Nanobody variants against a Bacillales phage tail assembly protein

An arginine projects from a helix of the target, a phage tail assembly protein from Bacillales, into a site that also includes a pair of glutamines, several acidic residues and a hydrophobic patch of phenylalanine and leucine. The binder is a nanobody (VHH). All structures described here, and every gain, loss or lack of change, are computed rather than measured.

Target sequence: MKIEKQNAEEQTLNQNQEKEIVNEVLVQVGENETENKNPEIIIVPIKRPIDFDGTFLNEVKLDFTQMTGTQILKIDAELRAMGTGFDDLWNQTVILKLMSRASGLLEEDLKRLHGADYLEVAFRTRNFFIQW

Starting nanobody sequence: QVQLVESGGGVVQPGRSLRLSCAASGFTVGFTAMGWYRQAPGKQRELVASIIGLGGGTNYADSVKGRFTISRDNSKNTMYLQMNSLKPEDTAVYYCAKLFLDGDDGAAYWGQGTQVTVSS

The two are predicted to dock like this:
């Protein structure tokens, strides 16, 4: 009984330490990777770069400064043409279209990212709109 | 912070060639959709050529197909427009543009323009 309780407490502490380290690394990367003070421009480091004809995609720059209501309505029109709708910011198709326009990268190129890198770009995109 | 600076314009005779350059800063040319527009006196600004996607897919206006070539050099963060077999109707101010996705979505940022004059 004491041994099992001690092992469970050790696992909990290790998980908390890993979360703290991940959070601290994310904060440091954000502060070190962006000298840009504009909150509408977000640089997302890519941990598994993609090679495109000798050019490596090491980061995705999300630029929301020029994303007006016109751009939102164009996304809505594309979704309606696909037989879907602009549901909410947790719809992965909605987020893909937003991050495609904010980055200038094609949807098919973004889909080539490692899933963890893809989800980080998607998280930063969704978070921008939620916190605005 | 995004800056686009065109160069290479000038006055040339019909049939000659020019190469326009667009030096970019504030973003990576090879990862964004970019294009060349032109505006002749009394006409609307029109898309001439675009280069999109990481694979560098290109598109051209019908009036310049086979004569103009868009390209980019990521090591110099520069986009180019090679203009061959120039005609008087190519006379215009040429603008470098950073696009949202392609020419159908319009430009997010513009350069100041460079004049190309083809005198007969």
């Amino acid at each position: 009984m004491k041994i099992e309780k001690q092992n469970a407490e050790e696992q909990t502490l290790n998980q908390n330490q890993e979360k703290e380290i991940v959070n601290e690394v994310l904060v440091q990367v954000g502060e070190n990777e962006t000298e840009n003070k504009n909150p509408e421009i977000i640089i997302v480091p890519i941990k598994r770069p993609i090679d495109f004809d000798g050019t490596f995609l090491n980061e995705v720059k999300l630029d929301f400064t020029q994303m007006t209501g016109t751009q939102i309505l164009k996304i809505d029109a594309e979704l309606r043409a696909m037989g879907t709708g602009f549901d909410d910011l947790w719809n992965q198709t909605v987020i893909l279209k937003l991050m495609s326009r904010a980055s200038g990268l094609l949807e098919e190129d973004l889909k080539r990212l490692h899933g963890a890198d893809y989800l980080e770009v998607a998280f930063r995109t969704r978070n921008f709109f939620i916190q605005w | 912070q995004v800056q686009l600076v065109e160069s290479g314009g000038g006055v040339v005779q019909p049939g000659r060639s020019l190469r326009l350059s667009c030096a970019a800063s504030g973003f990576t040319v090879g990862f964004t959709a970019m294009g060349w527009y032109r505006q002749a006196p009394g006409k609307q600004r029109e898309l001439v050529a675009s280069i999109i996607g990481l694979g560098g897919g290109t598109n051209y206006a019908d009036s310049v197909k086979g004569r103009f070539t868009i390209s980019r050099d990521n090591s110099k963060n520069t986009m180019y427009l090679q203009m061959n077999s120039l005609k008087p109707e190519d006379t215009a101010v040429y603008y470098c543009a950073k696009l949202f996705l392609d020419g159908d979505d319009g430009a997010a940022y513009w350069g100041q323009g460079t004049q190309v004059t083809v005198s007969s």

Residues are numbered sequentially along each chain, with no antibody scheme. Each variant is made from the running best and compared with it, beginning with the starting nanobody.

The first variant is T32N+D105Y. Thr32 in CDR1 grazes target Ser103 and Gly104, while Asp105 in CDR3 forms salt bridges with target Lys74 and Arg101 and a backbone hydrogen bond to the lysine. The pair is predicted to be neutral and is not kept. In a shifted pose, Asn32 stays as peripheral as the threonine, and Tyr105 lies against target Lys74 and Arg101 and hydrogen-bonds to Glu78. These contacts may make up for the lost salt bridges.

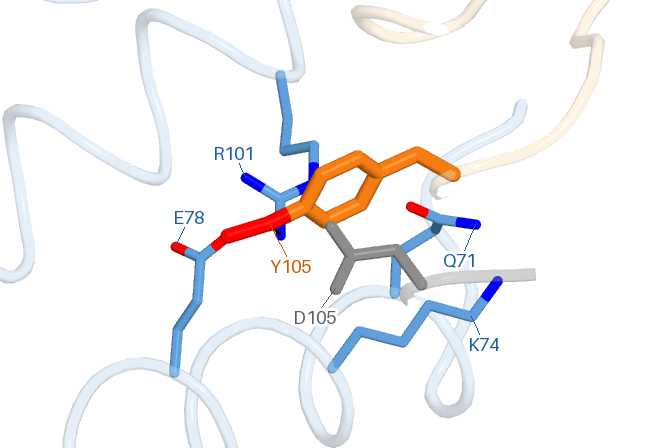
D105Y beside target Lys74, Glu78 and Arg101, with the old side chain in gray, the new one in orange and target residues in blue. Dashes in these pictures mark polar contacts in a single prediction; the text goes by what most predictions agree on, which may be fewer bonds.

F100D+D105S replaces the same salt-bridging aspartate together with CDR3 Phe100, whose ring rests on target Gln66 and Gln71. Computed binding goes down, and the variant cannot be placed reliably on the target. Loss of the ring's packing, of the charge pairing or of both could be responsible.

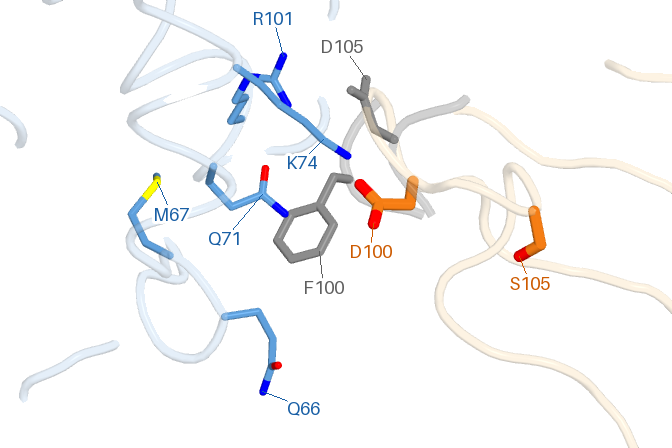
F100D+D105S with target Gln66, Gln71, Lys74 and Arg101.

Y109T shortens a CDR3 tyrosine that hydrogen-bonds to target Asp63 and Thr65 and leans on Gln66. The mutation is predicted to be deleterious, and no dependable pose emerges. Threonine retains a hydroxyl but probably cannot carry it far enough to reach the same partners, and it has no ring to cover the glutamine.

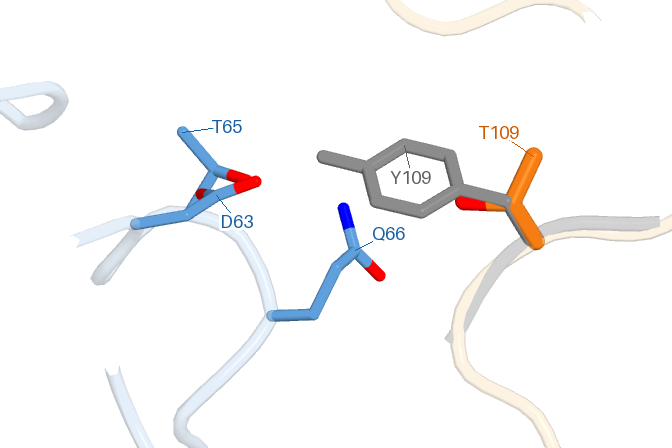
Y109T laid onto the earlier design's pose, near target Asp63, Thr65 and Gln66.

F100E changes only the binder phenylalanine that sits against target Gln66 and Gln71. The modelled interaction gets weaker, leaving the binding geometry uncertain. Because binder Asp105 is intact here, an acid at position 100 is enough to do harm, plausibly because a carboxylate is costly to remove from water and cannot lie over the glutamines as a ring does.

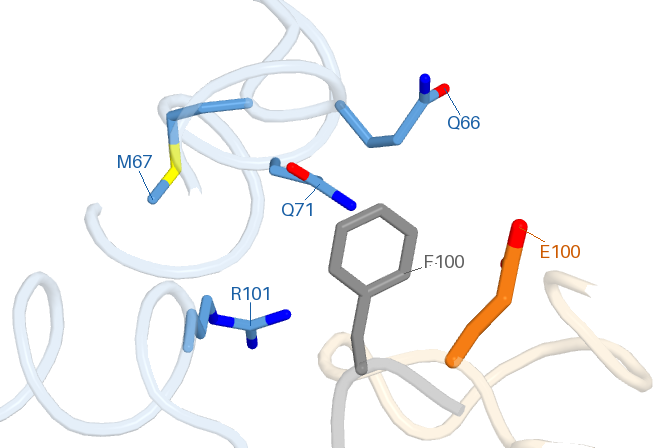
F100E among target Gln66, Met67, Gln71 and Arg101.

L101D puts an acid in place of the CDR3 leucine that contacts target Arg101. Computed binding is essentially unchanged, so the starting nanobody remains the running best. Asp101 still lies against the arginine, without forming a salt bridge. The pose shifts, and binder Ala33 gains a backbone-to-backbone hydrogen bond with target Gly104, a gain perhaps offset by the cost of partly burying the aspartate.

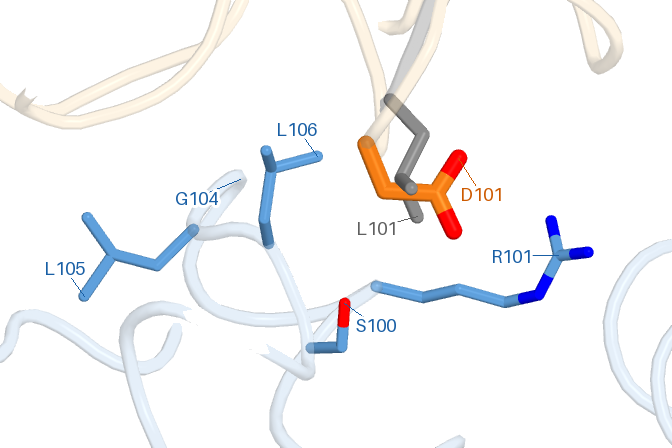
L101D with target Ser100, Arg101 and Gly104.

L54I+F100L makes hydrophobic exchanges in CDR2 and CDR3. Binder Leu54 contacts target Phe52, Leu105 and Asp109, with a backbone hydrogen bond to the aspartate, and binder Phe100 covers target Gln66 and Gln71. The variant comes out level in the prediction and is set aside. Ile54 loses only target Leu105, whereas Leu100 merely brushes the glutamines. As the pose shifts, binder Asp102 engages target Gln71 and Lys74, and target Arg101 trades its salt bridge with binder Asp105 for a hydrogen bond to the backbone of binder Leu101. This rearrangement may compensate for the looser packing.

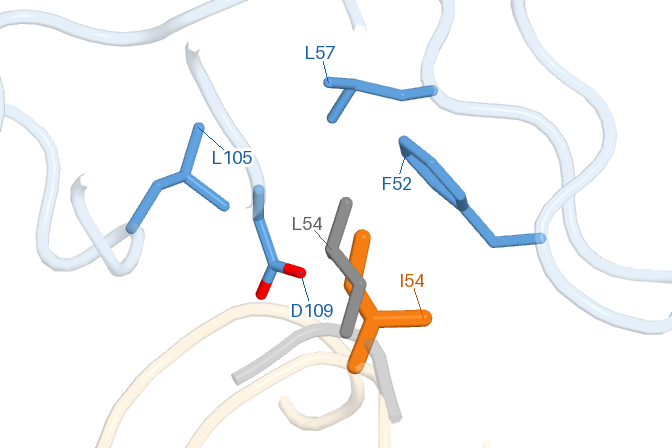
L54I next to target Phe52, Leu57, Leu105 and Asp109.

F31Y+G103D alters CDR1 Phe31, which lies along target strand residues Thr55, Phe56 and Leu57, and CDR3 Gly103, which has no persistent contact. The combination is predicted to boost binding and becomes the running best. In an adjusted pose, Tyr31 nestles against target Phe52, Leu57 and Leu105 and hydrogen-bonds to the backbone of Glu59, while framework Asn74 settles against target Thr55. Binder Asp103 finds no lasting partner. The tyrosine, which can combine hydrophobic packing with a polar anchor, is the more visible change, but neither mutation is tested alone.

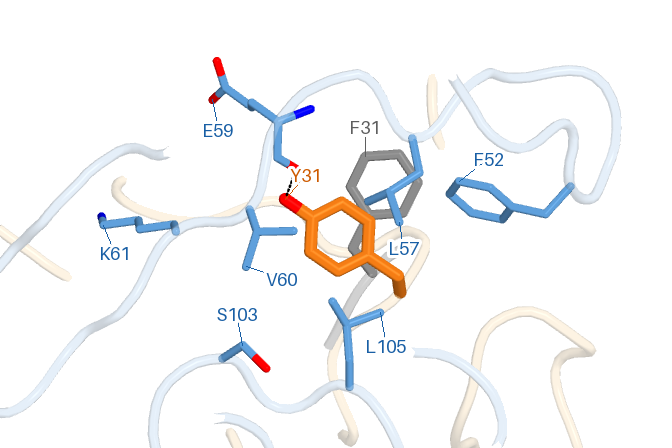
F31Y with target Phe52, Leu57, Glu59 and Leu105.

On this background, I52R replaces a CDR2 isoleucine that rests against target Leu106. The variant falls far behind in the prediction and has no well-defined pose. A long, charged side chain probably suits this compact hydrophobic contact poorly, even with target Glu108 nearby.

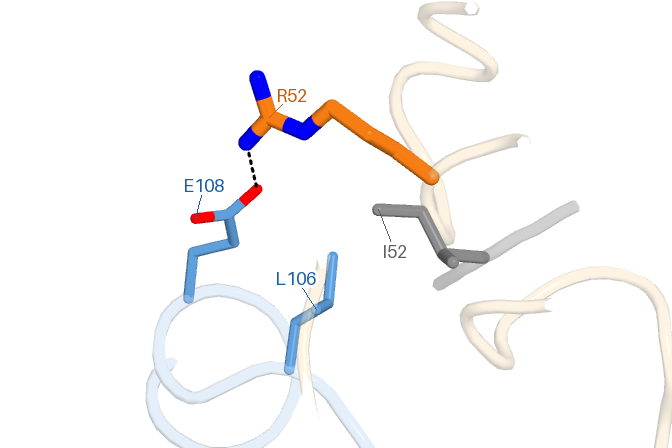
I52R near target Leu106 and Glu108.

F100V substitutes a small hydrophobic residue for the binder ring that contacts target Gln66 and Gln71. Computed binding drops sharply, and no trustworthy arrangement of the complex is obtained. Hydrophobicity alone seems insufficient. Leucine is tolerated alongside L54I, but the shorter, beta-branched valine may fail to reach the glutamines or may distort CDR3.

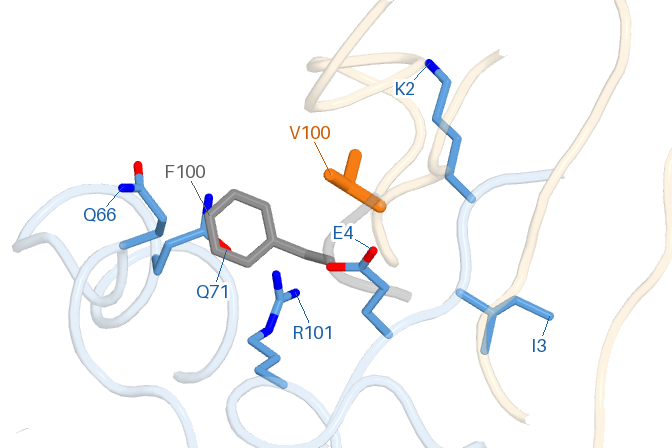
F100V with target residues including Gln66, Gln71 and Arg101.

Y31N removes the CDR1 ring that contacts target Phe52, Leu57 and Leu105 and bonds to the Glu59 backbone. It is predicted to be strongly deleterious, with the nanobody's placement unresolved. Asparagine can form hydrogen bonds, but it lacks the reach and broad nonpolar face shared by tyrosine and phenylalanine, which this patch appears to need.

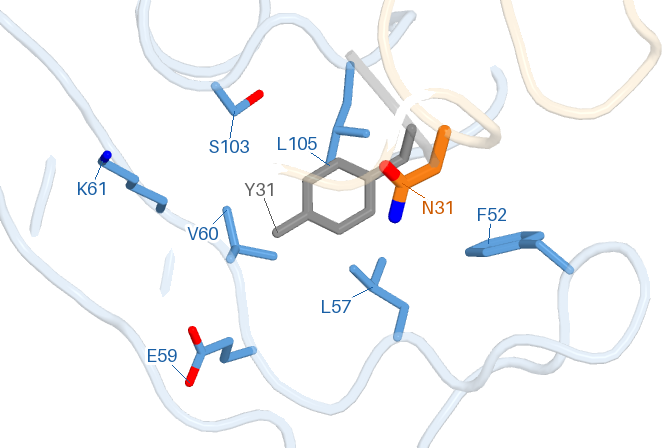
Y31N among target Phe52, Leu57, Glu59 and Leu105.

L54H changes the CDR2 leucine, which in the running best touches target Phe52, Leu57, Leu105 and Asp109 and retains its backbone hydrogen bond to Asp109. The predicted effect is neutral, and leucine stays. His54 keeps only the contact with target Phe52. Elsewhere, binder Tyr109 gains packing against target Asp63, and binder Asn74 loses its packing against target Thr55. The contacts do not fully explain why these losses cost so little.

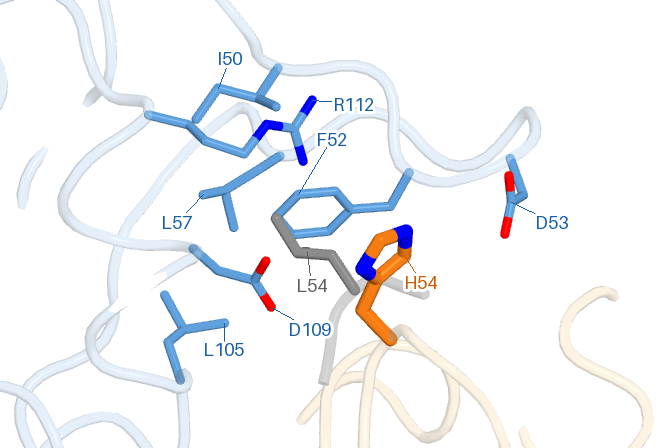
L54H with target Phe52, Leu57, Leu105, Asp109 and Arg112.

L54W places a larger ring where the same leucine meets target Phe52, Leu57, Leu105 and Asp109. The modelled interaction becomes much weaker, and no reliable pose is found. Since leucine, isoleucine and histidine are all accommodated, the likeliest inference is that tryptophan exceeds the available space.

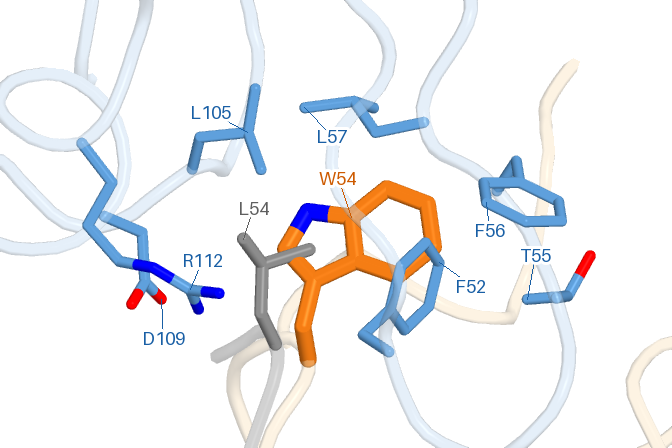
L54W laid onto the earlier design's pose, beside target Phe52, Leu57, Leu105 and Asp109.

L101G removes the side chain of the CDR3 leucine, which now contacts target Ser100, Arg101 and Gly104. Computed binding goes up by a large margin, and the mutation joins F31Y+G103D in the running best. Gly101 only skims those residues and target Leu105 and Leu106, but other binder residues move in: Phe100 meets target Arg101, Asp102 meets target Leu106, and Ala33 forms a backbone-to-backbone hydrogen bond with target Gly104. Some packing is lost, namely binder Tyr31 with target Phe52, binder Leu54 with target Leu105, and binder Asn74 with target Thr55. The neutral L101D also gains the Ala33 bond, so that bond alone is an unlikely explanation. Glycine's small size and backbone freedom probably let the loop seat more closely, with no charge to bury.

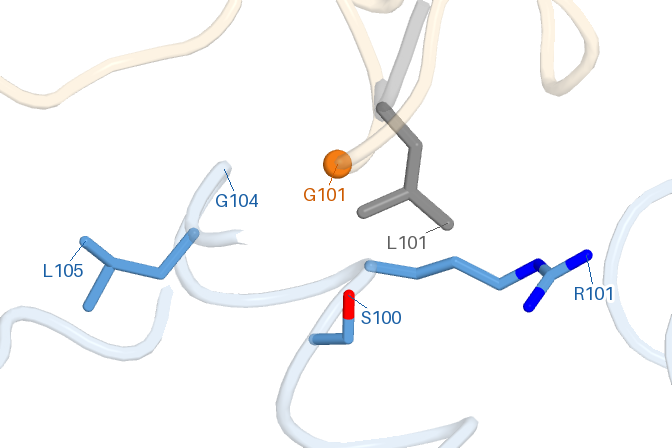
L101G facing target Ser100, Arg101, Gly104 and Leu105.

G57R adds a long, basic side chain at a CDR2 glycine that makes no consistent contact with the target. It is predicted to be beneficial and is carried forward. Arg57 reaches the edges of target Leu106 and Glu108, while binder Leu54 loses contact with target Leu57. Attraction to the glutamate may contribute, although no salt bridge appears and such light contacts leave the reason uncertain.

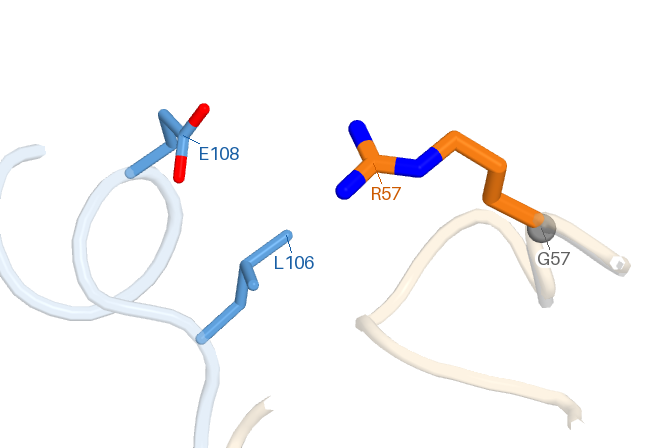
G57R near target Leu106 and Glu108.

F100V is tested again on this background, where the binder phenylalanine contacts target Gln66, Met67, Gln71 and Arg101. The mutation is predicted to diminish binding greatly and is not kept. Once more the complex has no dependable pose, consistent with valine being too short to fill the space between the target's loop and helices.

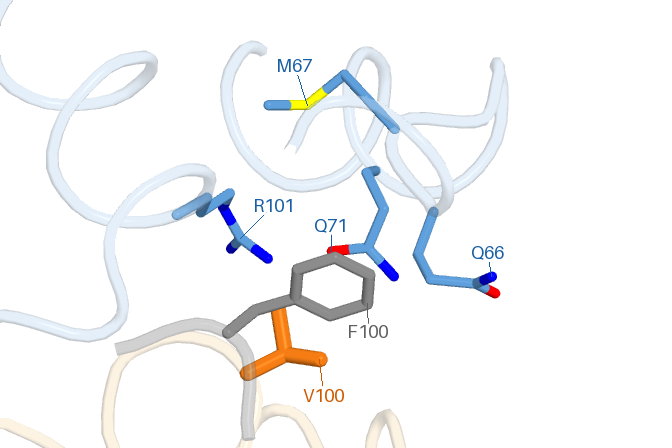
F100V among target Gln66, Met67, Gln71 and Arg101.

The best design overall carries F31Y+G57R+L101G+G103D. It comes out far ahead of the starting nanobody in the prediction, and its interface is modelled with confidence.

Final nanobody sequence: QVQLVESGGGVVQPGRSLRLSCAASGFTVGYTAMGWYRQAPGKQRELVASIIGLGGRTNYADSVKGRFTISRDNSKNTMYLQMNSLKPEDTAVYYCAKLFGDDDDGAAYWGQGTQVTVSS

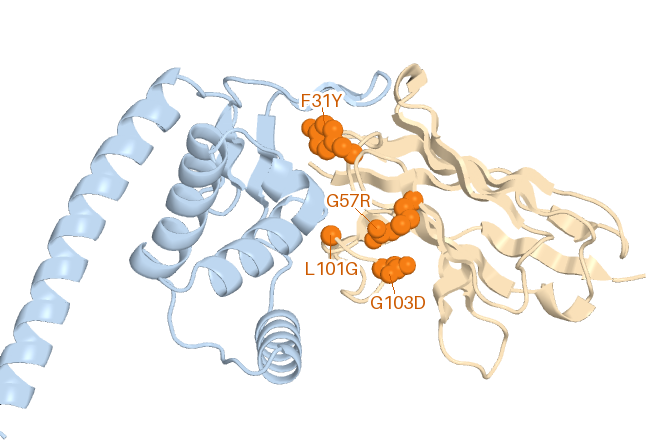
The whole final complex, with the target in pale blue, the binder in pale orange and the side chains that differ from the start as orange spheres.

For this target, the predictions favor aromatic side chains at binder positions 31, 100 and 109. In the final model, Tyr31 covers target Thr55, Leu57 and Leu105, Phe100 lies among target Gln66, Met67, Gln71 and Arg101, and Tyr109 hydrogen-bonds to target Asp63 and Thr65. In CDR2 they favor a hydrophobic residue at position 52 against target Leu106, a medium-sized one at 54 beside target Phe52, and arginine over glycine at 57 near target Glu108. Glycine is preferred at binder position 101, apparently because it lets its neighbors approach target Arg101 and the loop from Gly104 to Leu106. Binder Asp105 pairs with that arginine, although tyrosine is tolerated there alongside T32N. The predictions disfavor acids or valine at binder position 100, short polar replacements for the rings at 31 and 109, arginine at 52 and the bulk of tryptophan at 54.